Researcher: The binder covers a mostly helical surface of Cmr5, a CRISPR type III-B/RAMP module-associated protein from Clostridia, where a hydrophobic patch lies between charged side chains.

The target sequence is: MTDLLLKFVEELGSNESFWSSQNRGRKGGSEEKKVGSSNIRSLAVLANNADCYEELRLFIEYKIAKGNGWDEKFKGDRVFGDEILHYMDKIYNMCDKNDREALKNISKFFGYLYWKVCAIESEKKRSKRE

The starting minibinder, 71 residues long, is: SYEEEIERDLSNLALEIAMMLLMLMEKRGKSEGALQRMRSAMDSLKEIIKEKPLNKADFEAHVNFFKQLAQ

Structure prediction before any mutation:
Amino acid sequence: MTDLLLKFVEELGSNESFWSSQNRGRKGGSEEKKVGSSNIRSLAVLANNADCYEELRLFIEYKIAKGNGWDEKFKGDRVFGDEILHYMDKIYNMCDKNDREALKNISKFFGYLYWKVCAIESEKKRSKRE
Amino acid sequence: SYEEEIERDLSNLALEIAMMLLMLMEKRGKSEGALQRMRSAMDSLKEIIKEKPLNKADFEAHVNFFKQLAQ
């Protein structure tokens, strides 16, 4: 399981243009509530506290409806939030649709994604100085 | 600190969950009284987190309370 979760995280992290667009904050200073590492960390917390898989899935659908990066194109015609749901559904099926095991593994997935996004944010900051 | 960042995240997440539940309550046609009780609980939490962000236990308690109100 862990190897597959890390593979999914790497696939998501390979879309450098998406993650770069989420870190733009600048200039206008307007706090666009884009997808960032803190948002991902919050999802790991939510997965640990959800009553069932459908509750977590519903929250992601809610985030897509609000937008703020979750409804931006990520892969072909699919938006970022749809890609997250795609991976969540994969994990759910790999856990034989056992809600408790799925939520545990989805929380781990978001934890690894958090680290990946933090690394992307840090790398961008460092190379911008250079 | 990392712990303080987590507590700020938990505080914002609790309010986001409440907003989601309020939207679901409106869609399901819940009474105005039920909607107002949820709004009042959200306002109370906003005041609480101004003084101190939620730890994990507080977060779980508030989320469970919001879920009860949404039923």

How do they meet?

Modeller: Every structure and binding effect described here comes from prediction, and none has been measured. The binder's first helix lays Leu10, Leu13, Met20, Met23 and Leu24 across target Val45, Leu46, Leu58, Phe59 and Tyr62. Binder Glu5 and Asp9 form salt bridges with target Arg41, and binder Glu16 with target Lys63 and Lys66. From the third helix, the binder's own Phe59 rests on target Val45 and Asn49, while its Lys67 pairs with target Asp51 and Glu55.

Researcher: Each trial changes the best design so far, beginning with this binder. What does K67N do?

Modeller: Predicted affinity decreases. Binder Lys67 bridges to target Asp51 and Glu55, and a short, neutral asparagine presumably cannot replace that attraction. The variant has no reliable placement on the target, so its contacts are unknown.

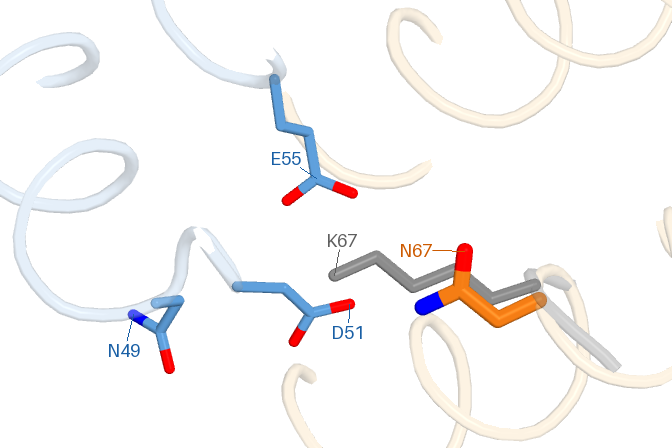
K67N is overlaid on the earlier pose near target Asn49, Asp51 and Glu55, with the old side chain gray, the new one orange and target residues blue. The close-ups each come from a single predicted structure, whose polar contacts are dashed; the text goes by what most predictions agree on, which may be fewer bonds.

Researcher: And M19V with K67Y?

Modeller: The pair ranks worse. Binder Met19 only grazes target Tyr62 and Lys66, whereas replacing Lys67 again removes the charge facing the target's acidic pair. That is a plausible cause, but the binding geometry is uncertain and the two effects cannot be separated.

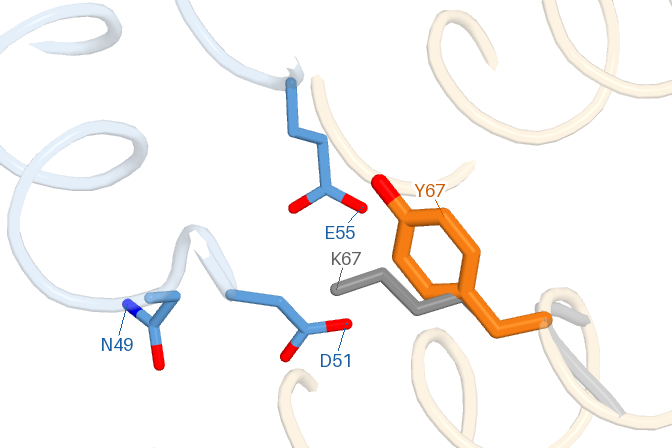
K67Y is overlaid on the earlier pose beside target Asn49, Asp51 and Glu55.

Researcher: What about K52A?

Modeller: It is predicted to be harmless, with no gain. Neither lysine nor alanine at this binder loop position makes a lasting contact with the target. The starting design stays.

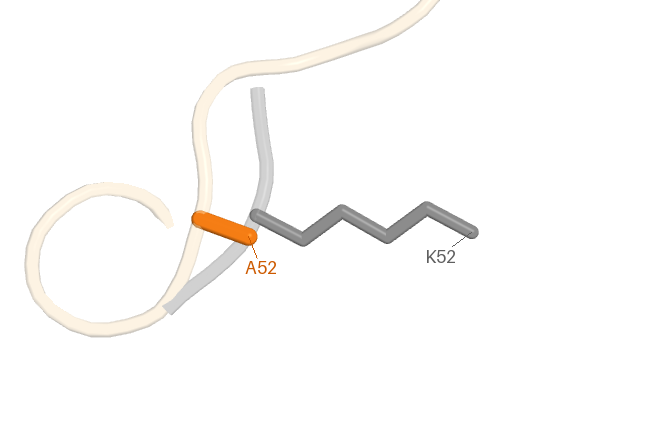
K52A is shown, with no target residue near enough to draw.

Researcher: How do E5Q and F59I fare together?

Modeller: Their predicted effect is negative. Glutamine lacks the charge that binder Glu5 offers target Arg41, and isoleucine lacks the ring that binder Phe59 sets against target Val45 and Asn49. Either loss could matter, and the modelled complex is too uncertain to show what replaces them.

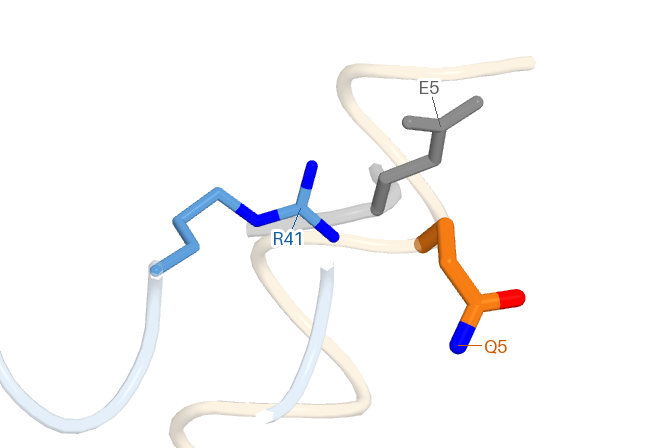
E5Q is superimposed on the earlier pose next to target Arg41.

Researcher: What happens with L13F and E60G?

Modeller: They are predicted to be damaging. Binder Leu13 nestles among target Ser42, Val45, Leu46 and Phe59, while binder Glu60 just brushes target Asn49. Phenylalanine adds bulk and glycine may loosen the third helix, but no dependable arrangement emerges to test either idea.

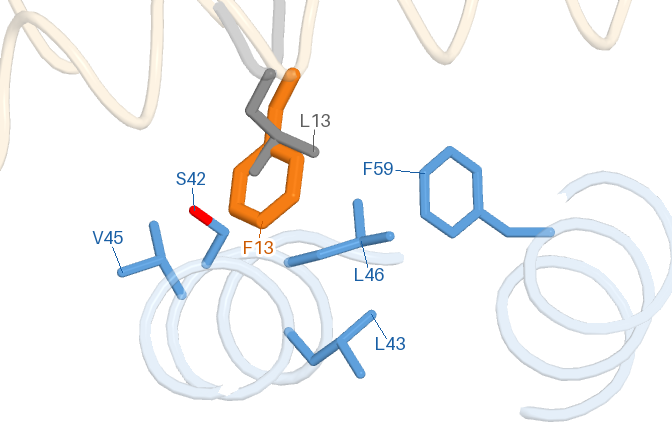
L13F appears among target Ser42, Leu43, Val45, Leu46 and Phe59.

Researcher: And F59Y with E60K?

Modeller: Predicted affinity increases, and both substitutions are carried forward. Binder Tyr59 keeps the contact with target Asn49 but not the one with Val45, and binder Lys60 only skims Asn49, as the glutamate does. These contacts don't explain the gain. A positive charge may suit a region near target Asp51 and Glu55, though neither substitution can be credited alone.

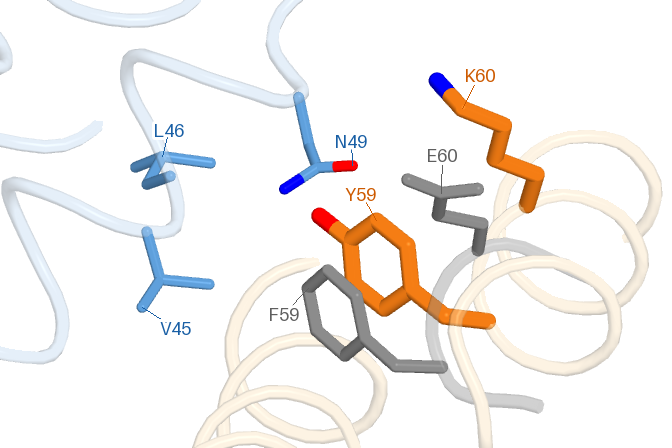
F59Y and E60K are shown with target Val45, Leu46 and Asn49.

Researcher: What does M19D do on that background?

Modeller: It ranks far better and joins the best design so far. Methionine at this first-helix position hardly reaches target Tyr62. Aspartate lies against that tyrosine, hydrogen bonds to it and forms a salt bridge with target Lys66. The likely reason for the gain is that one compact carboxylate satisfies both a hydroxyl and a positive charge, which methionine cannot do.

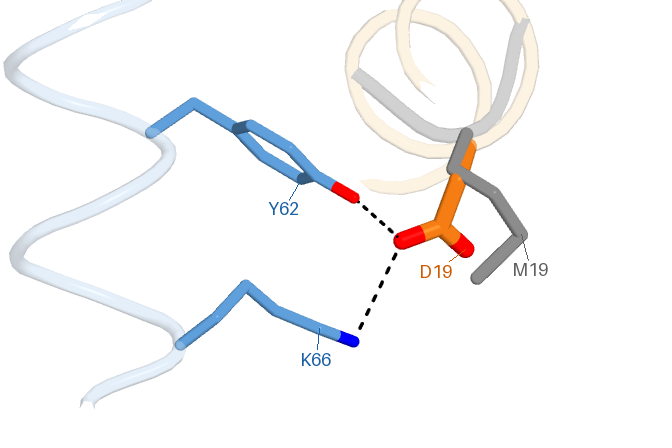
M19D is shown beside target Tyr62 and Lys66.

Researcher: What about its neighbour, with M20F?

Modeller: Predicted affinity decreases sharply, so binder Met20 stays. Both side chains contact target Leu58, Phe59 and Tyr62, so the partners alone don't explain it. I infer that flexible methionine follows the shape of this patch in a way a rigid ring cannot.

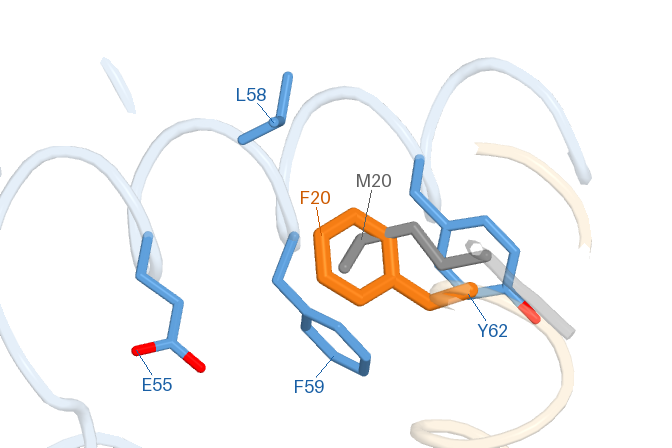
M20F appears with target Glu55, Leu58, Phe59 and Tyr62.

Researcher: And M20R together with K67Q?

Modeller: That is predicted to be very harmful. Arginine brings a charge to where binder Met20 meets the hydrophobic patch, and glutamine removes the charge that binder Lys67 presents to target Asp51 and Glu55. Both could contribute, but the variant cannot be placed with confidence.

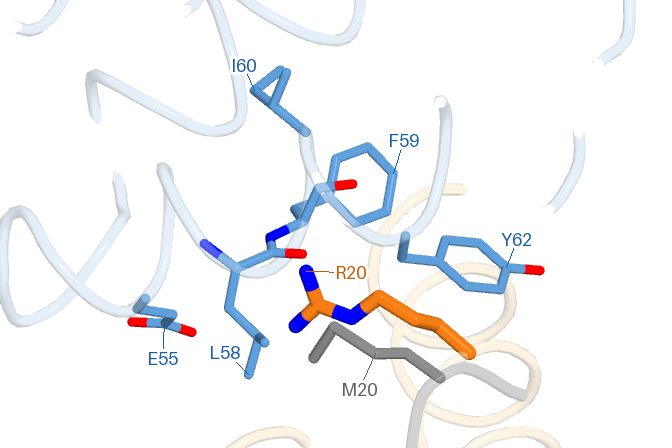
M20R is drawn with target Glu55, Leu58, Phe59, Ile60 and Tyr62.

Researcher: How does M20F do alongside K56H?

Modeller: It ranks far worse. Binder Phe20 again meets the same partners as methionine, and His56 gives up the lysine's faint touch on target Asn49. Elsewhere, binder Leu13 and Ile17 lose target Phe59, while binder Ile17, Leu24 and Tyr59 gain target Leu46, Leu58 and Val45, respectively. The ring may be shifting the binder across the patch. Since M20F alone is so costly, it probably accounts for most of this result.

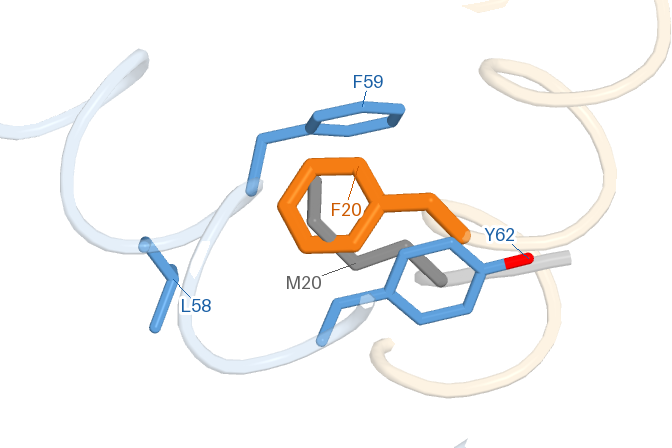
M20F is shown against target Leu58, Phe59 and Tyr62.

Researcher: What is the effect of D9N?

Modeller: The predicted effect is negative. Binder Asp9 has a salt bridge with target Arg41 and leans on Val45, whereas asparagine only brushes target Ser38, Arg41 and Ser42. The side chains are similar in size, which suggests that the cost comes from losing the charge with nothing in exchange.

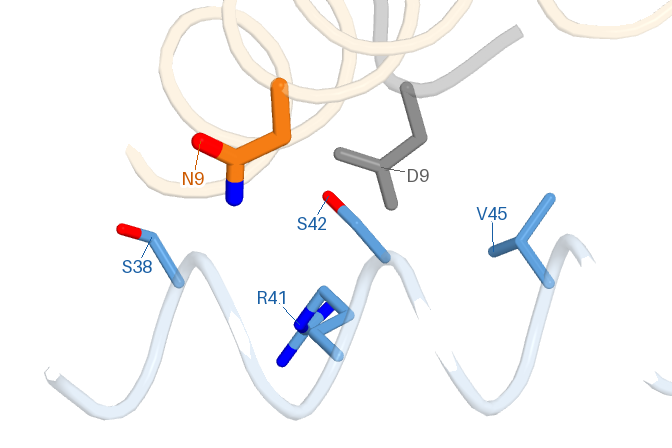
D9N appears near target Ser38, Arg41, Ser42 and Val45.

Researcher: And I17M with D19R?

Modeller: This variant ranks worse. Binder Met17 keeps isoleucine's contact with target Phe59 and adds Glu55, though binder Leu13 loses that phenylalanine. Binder Arg19 scarcely meets target Tyr62, and the aspartate's hydrogen bond and salt bridge are gone. Reversing the charge near target Lys66 is the likelier cause, but this trial doesn't isolate it.

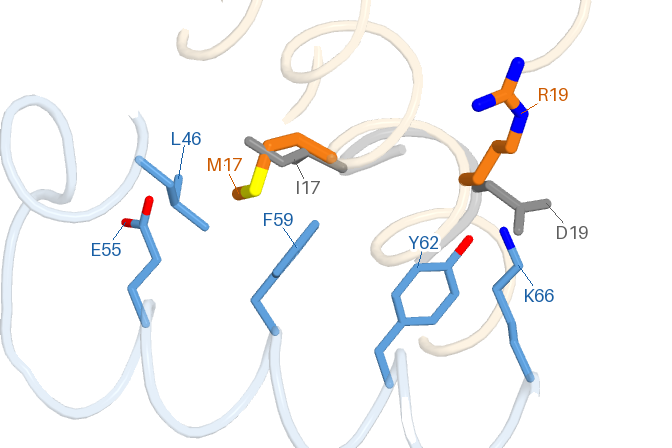
I17M and D19R are drawn with target Leu46, Glu55, Phe59, Tyr62 and Lys66.

Researcher: What about D9A and L10I?

Modeller: They are predicted to be tolerated, ranking about level, and are not kept. Binder Ala9 exchanges the aspartate's contacts for target Ser38, while Ile10 sits on target Val45 as leucine does. Binder Tyr59 gains Val45 as Leu13 loses it, binder Glu16 presses against target Lys63, and binder Lys56 approaches the like-charged target Arg41. Gains and losses may cancel, so the salt bridge from position 9 appears replaceable.

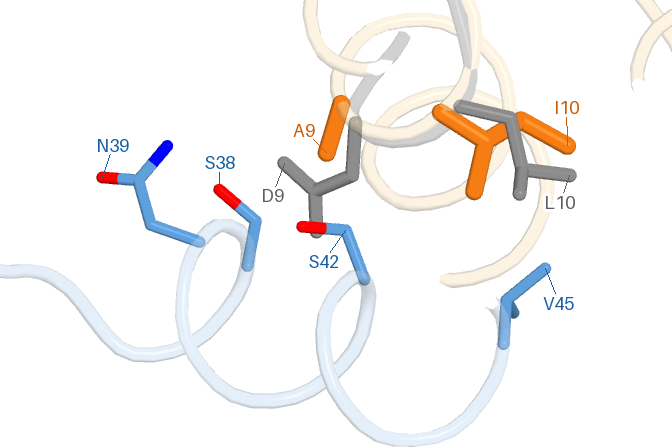
D9A and L10I are shown near target Ser38, Asn39, Ser42 and Val45, with the old binder overlaid on the new pose.

Researcher: How do I6E and L13F compare?

Modeller: Predicted affinity is about unchanged. Binder position 6 grazes target Val45 either way. Binder Phe13 keeps target Leu46 and Phe59 and trades Val45 for Ser42 and Leu43, while binder Asp9 gains target Ser42 and Leu10 gains target Asn49. There seems to be room for the ring, which casts suspicion on E60G in the earlier pairing, although the background differs.

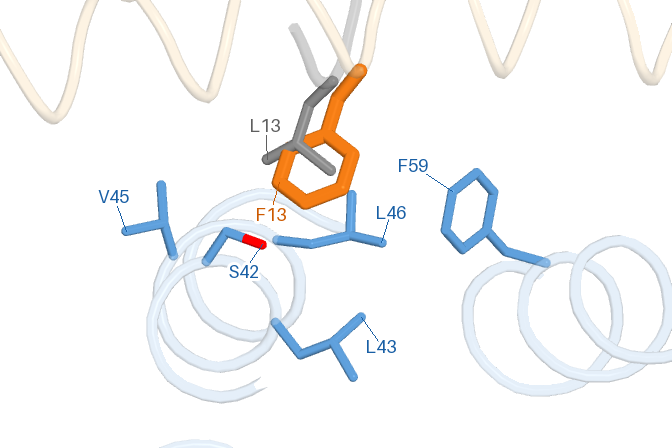
L13F is drawn among target Ser42, Leu43, Val45, Leu46 and Phe59.

Researcher: And I6E by itself?

Modeller: Its predicted effect is neutral. Binder Glu6 lightly touches target Val45, like isoleucine, and also Asn49. This suggests that it hides no substantial effect of L13F in the previous trial. Neither substitution is retained.

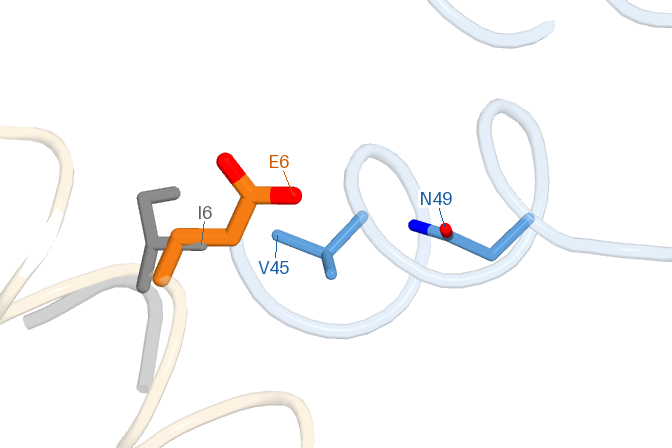
I6E appears beside target Val45 and Asn49.

Researcher: What do S1N and D9I do?

Modeller: They are predicted to be advantageous, and both enter the best design so far. Binder position 1 has no stable target contact before or after. Binder Ile9 gives up the salt bridge but fits against target Arg41, Ser42 and Val45. A branched hydrocarbon may cover the valine and the arginine's nonpolar stem well enough to outweigh the lost charge. That makes D9I the probable contributor, though it is not tested alone.

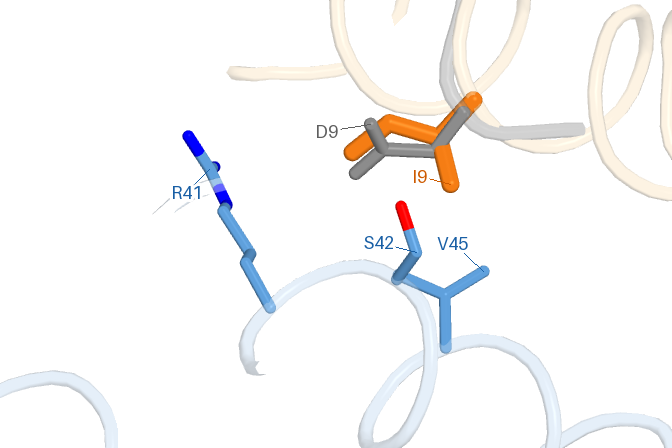
D9I is shown with target Arg41, Ser42 and Val45.

Researcher: From there, what about I9Q with I17S?

Modeller: The predicted effect is strongly negative. Binder Gln9 merely skims the surface that isoleucine covers, along with target Ser38, and binder Ser17 hardly reaches target Phe59, on which Ile17 rests. Both substitutions swap hydrophobic packing for a loosely engaged polar group, and their shares of the loss are unknown.

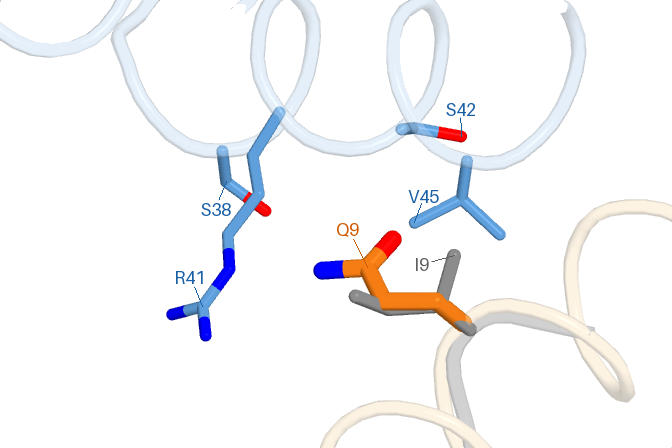
I9Q is drawn near target Ser38, Arg41, Ser42 and Val45.

Researcher: And K27R with N64E?

Modeller: The pair ranks about the same and is not kept. Neither original binder residue holds a contact with the target. Arg27 just reaches target Ala65 and Glu64 stays clear, so both seem peripheral.

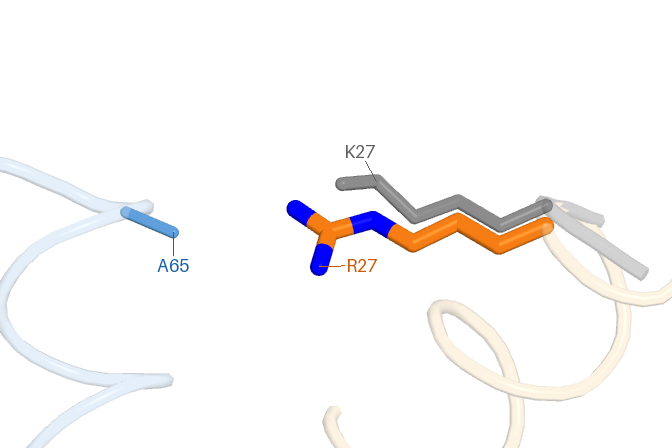
K27R appears next to target Ala65.

Researcher: What happens with I6Y and D19E?

Modeller: Predicted affinity decreases. Binder Tyr6 lies on target Val45 and hydrogen bonds to Asn49, where isoleucine only grazes Arg41 and Val45. Binder Glu19 retains the aspartate's interactions with target Tyr62 and Lys66, so the contacts don't account for the decline. The longer acid or the bulky ring may fit with some strain.

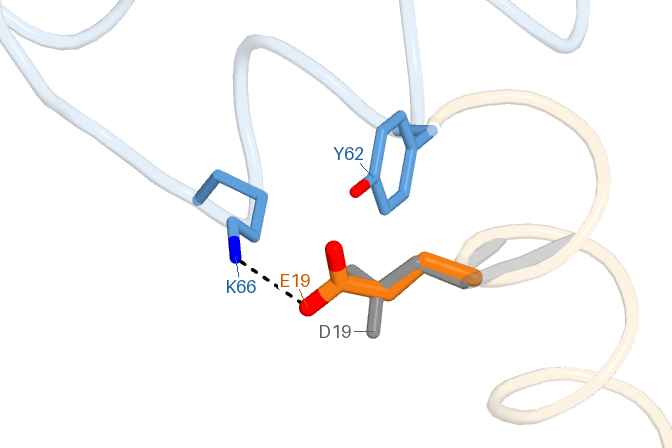
D19E is shown beside target Tyr62 and Lys66.

Researcher: Which design ranks best overall?

Modeller: The one carrying S1N, D9I, M19D, F59Y and E60K. It ranks far better than the start, and its interface is predicted with confidence.

Its sequence is: NYEEEIERILSNLALEIADMLLMLMEKRGKSEGALQRMRSAMDSLKEIIKEKPLNKADYKAHVNFFKQLAQ

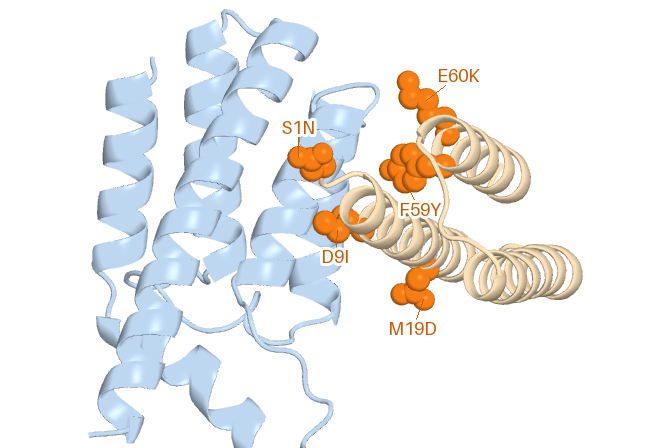
The final complex shows the target in pale blue and the binder in pale orange, with side chains that differ from the start as orange spheres.

Researcher: What does this target want from a binder?

Modeller: The predictions favor a helix with a hydrophobic face, in which binder Ile9, Leu10, Leu13, Ile17, Met20 and Met23 cover the target from Arg41 and Val45 through Leu46, Leu58 and Phe59 to Tyr62. Position 20 does best with methionine among the residues tried, while position 13 can accommodate phenylalanine. The clearest single gain is aspartate at binder position 19, facing target Tyr62 and Lys66.

Around that face, they favor complementary charges: binder Glu5 with target Arg41, binder Glu16 with target Lys63, and binder Lys67 with target Asp51 and Glu55. Binder Tyr59 and Lys60 are favored as a pair near target Asn49.

On the binder, the predictions argue directly against phenylalanine at 20 and asparagine in place of Asp9. Less certainly, because the substitutions come in pairs, they disfavor arginine at 19 or 20, glutamate at 19, glutamine at 9 with serine at 17, and glycine at 60. Every variant that gives up Lys67 ranks worse, so they favor keeping that positive charge opposite the target's acidic pair.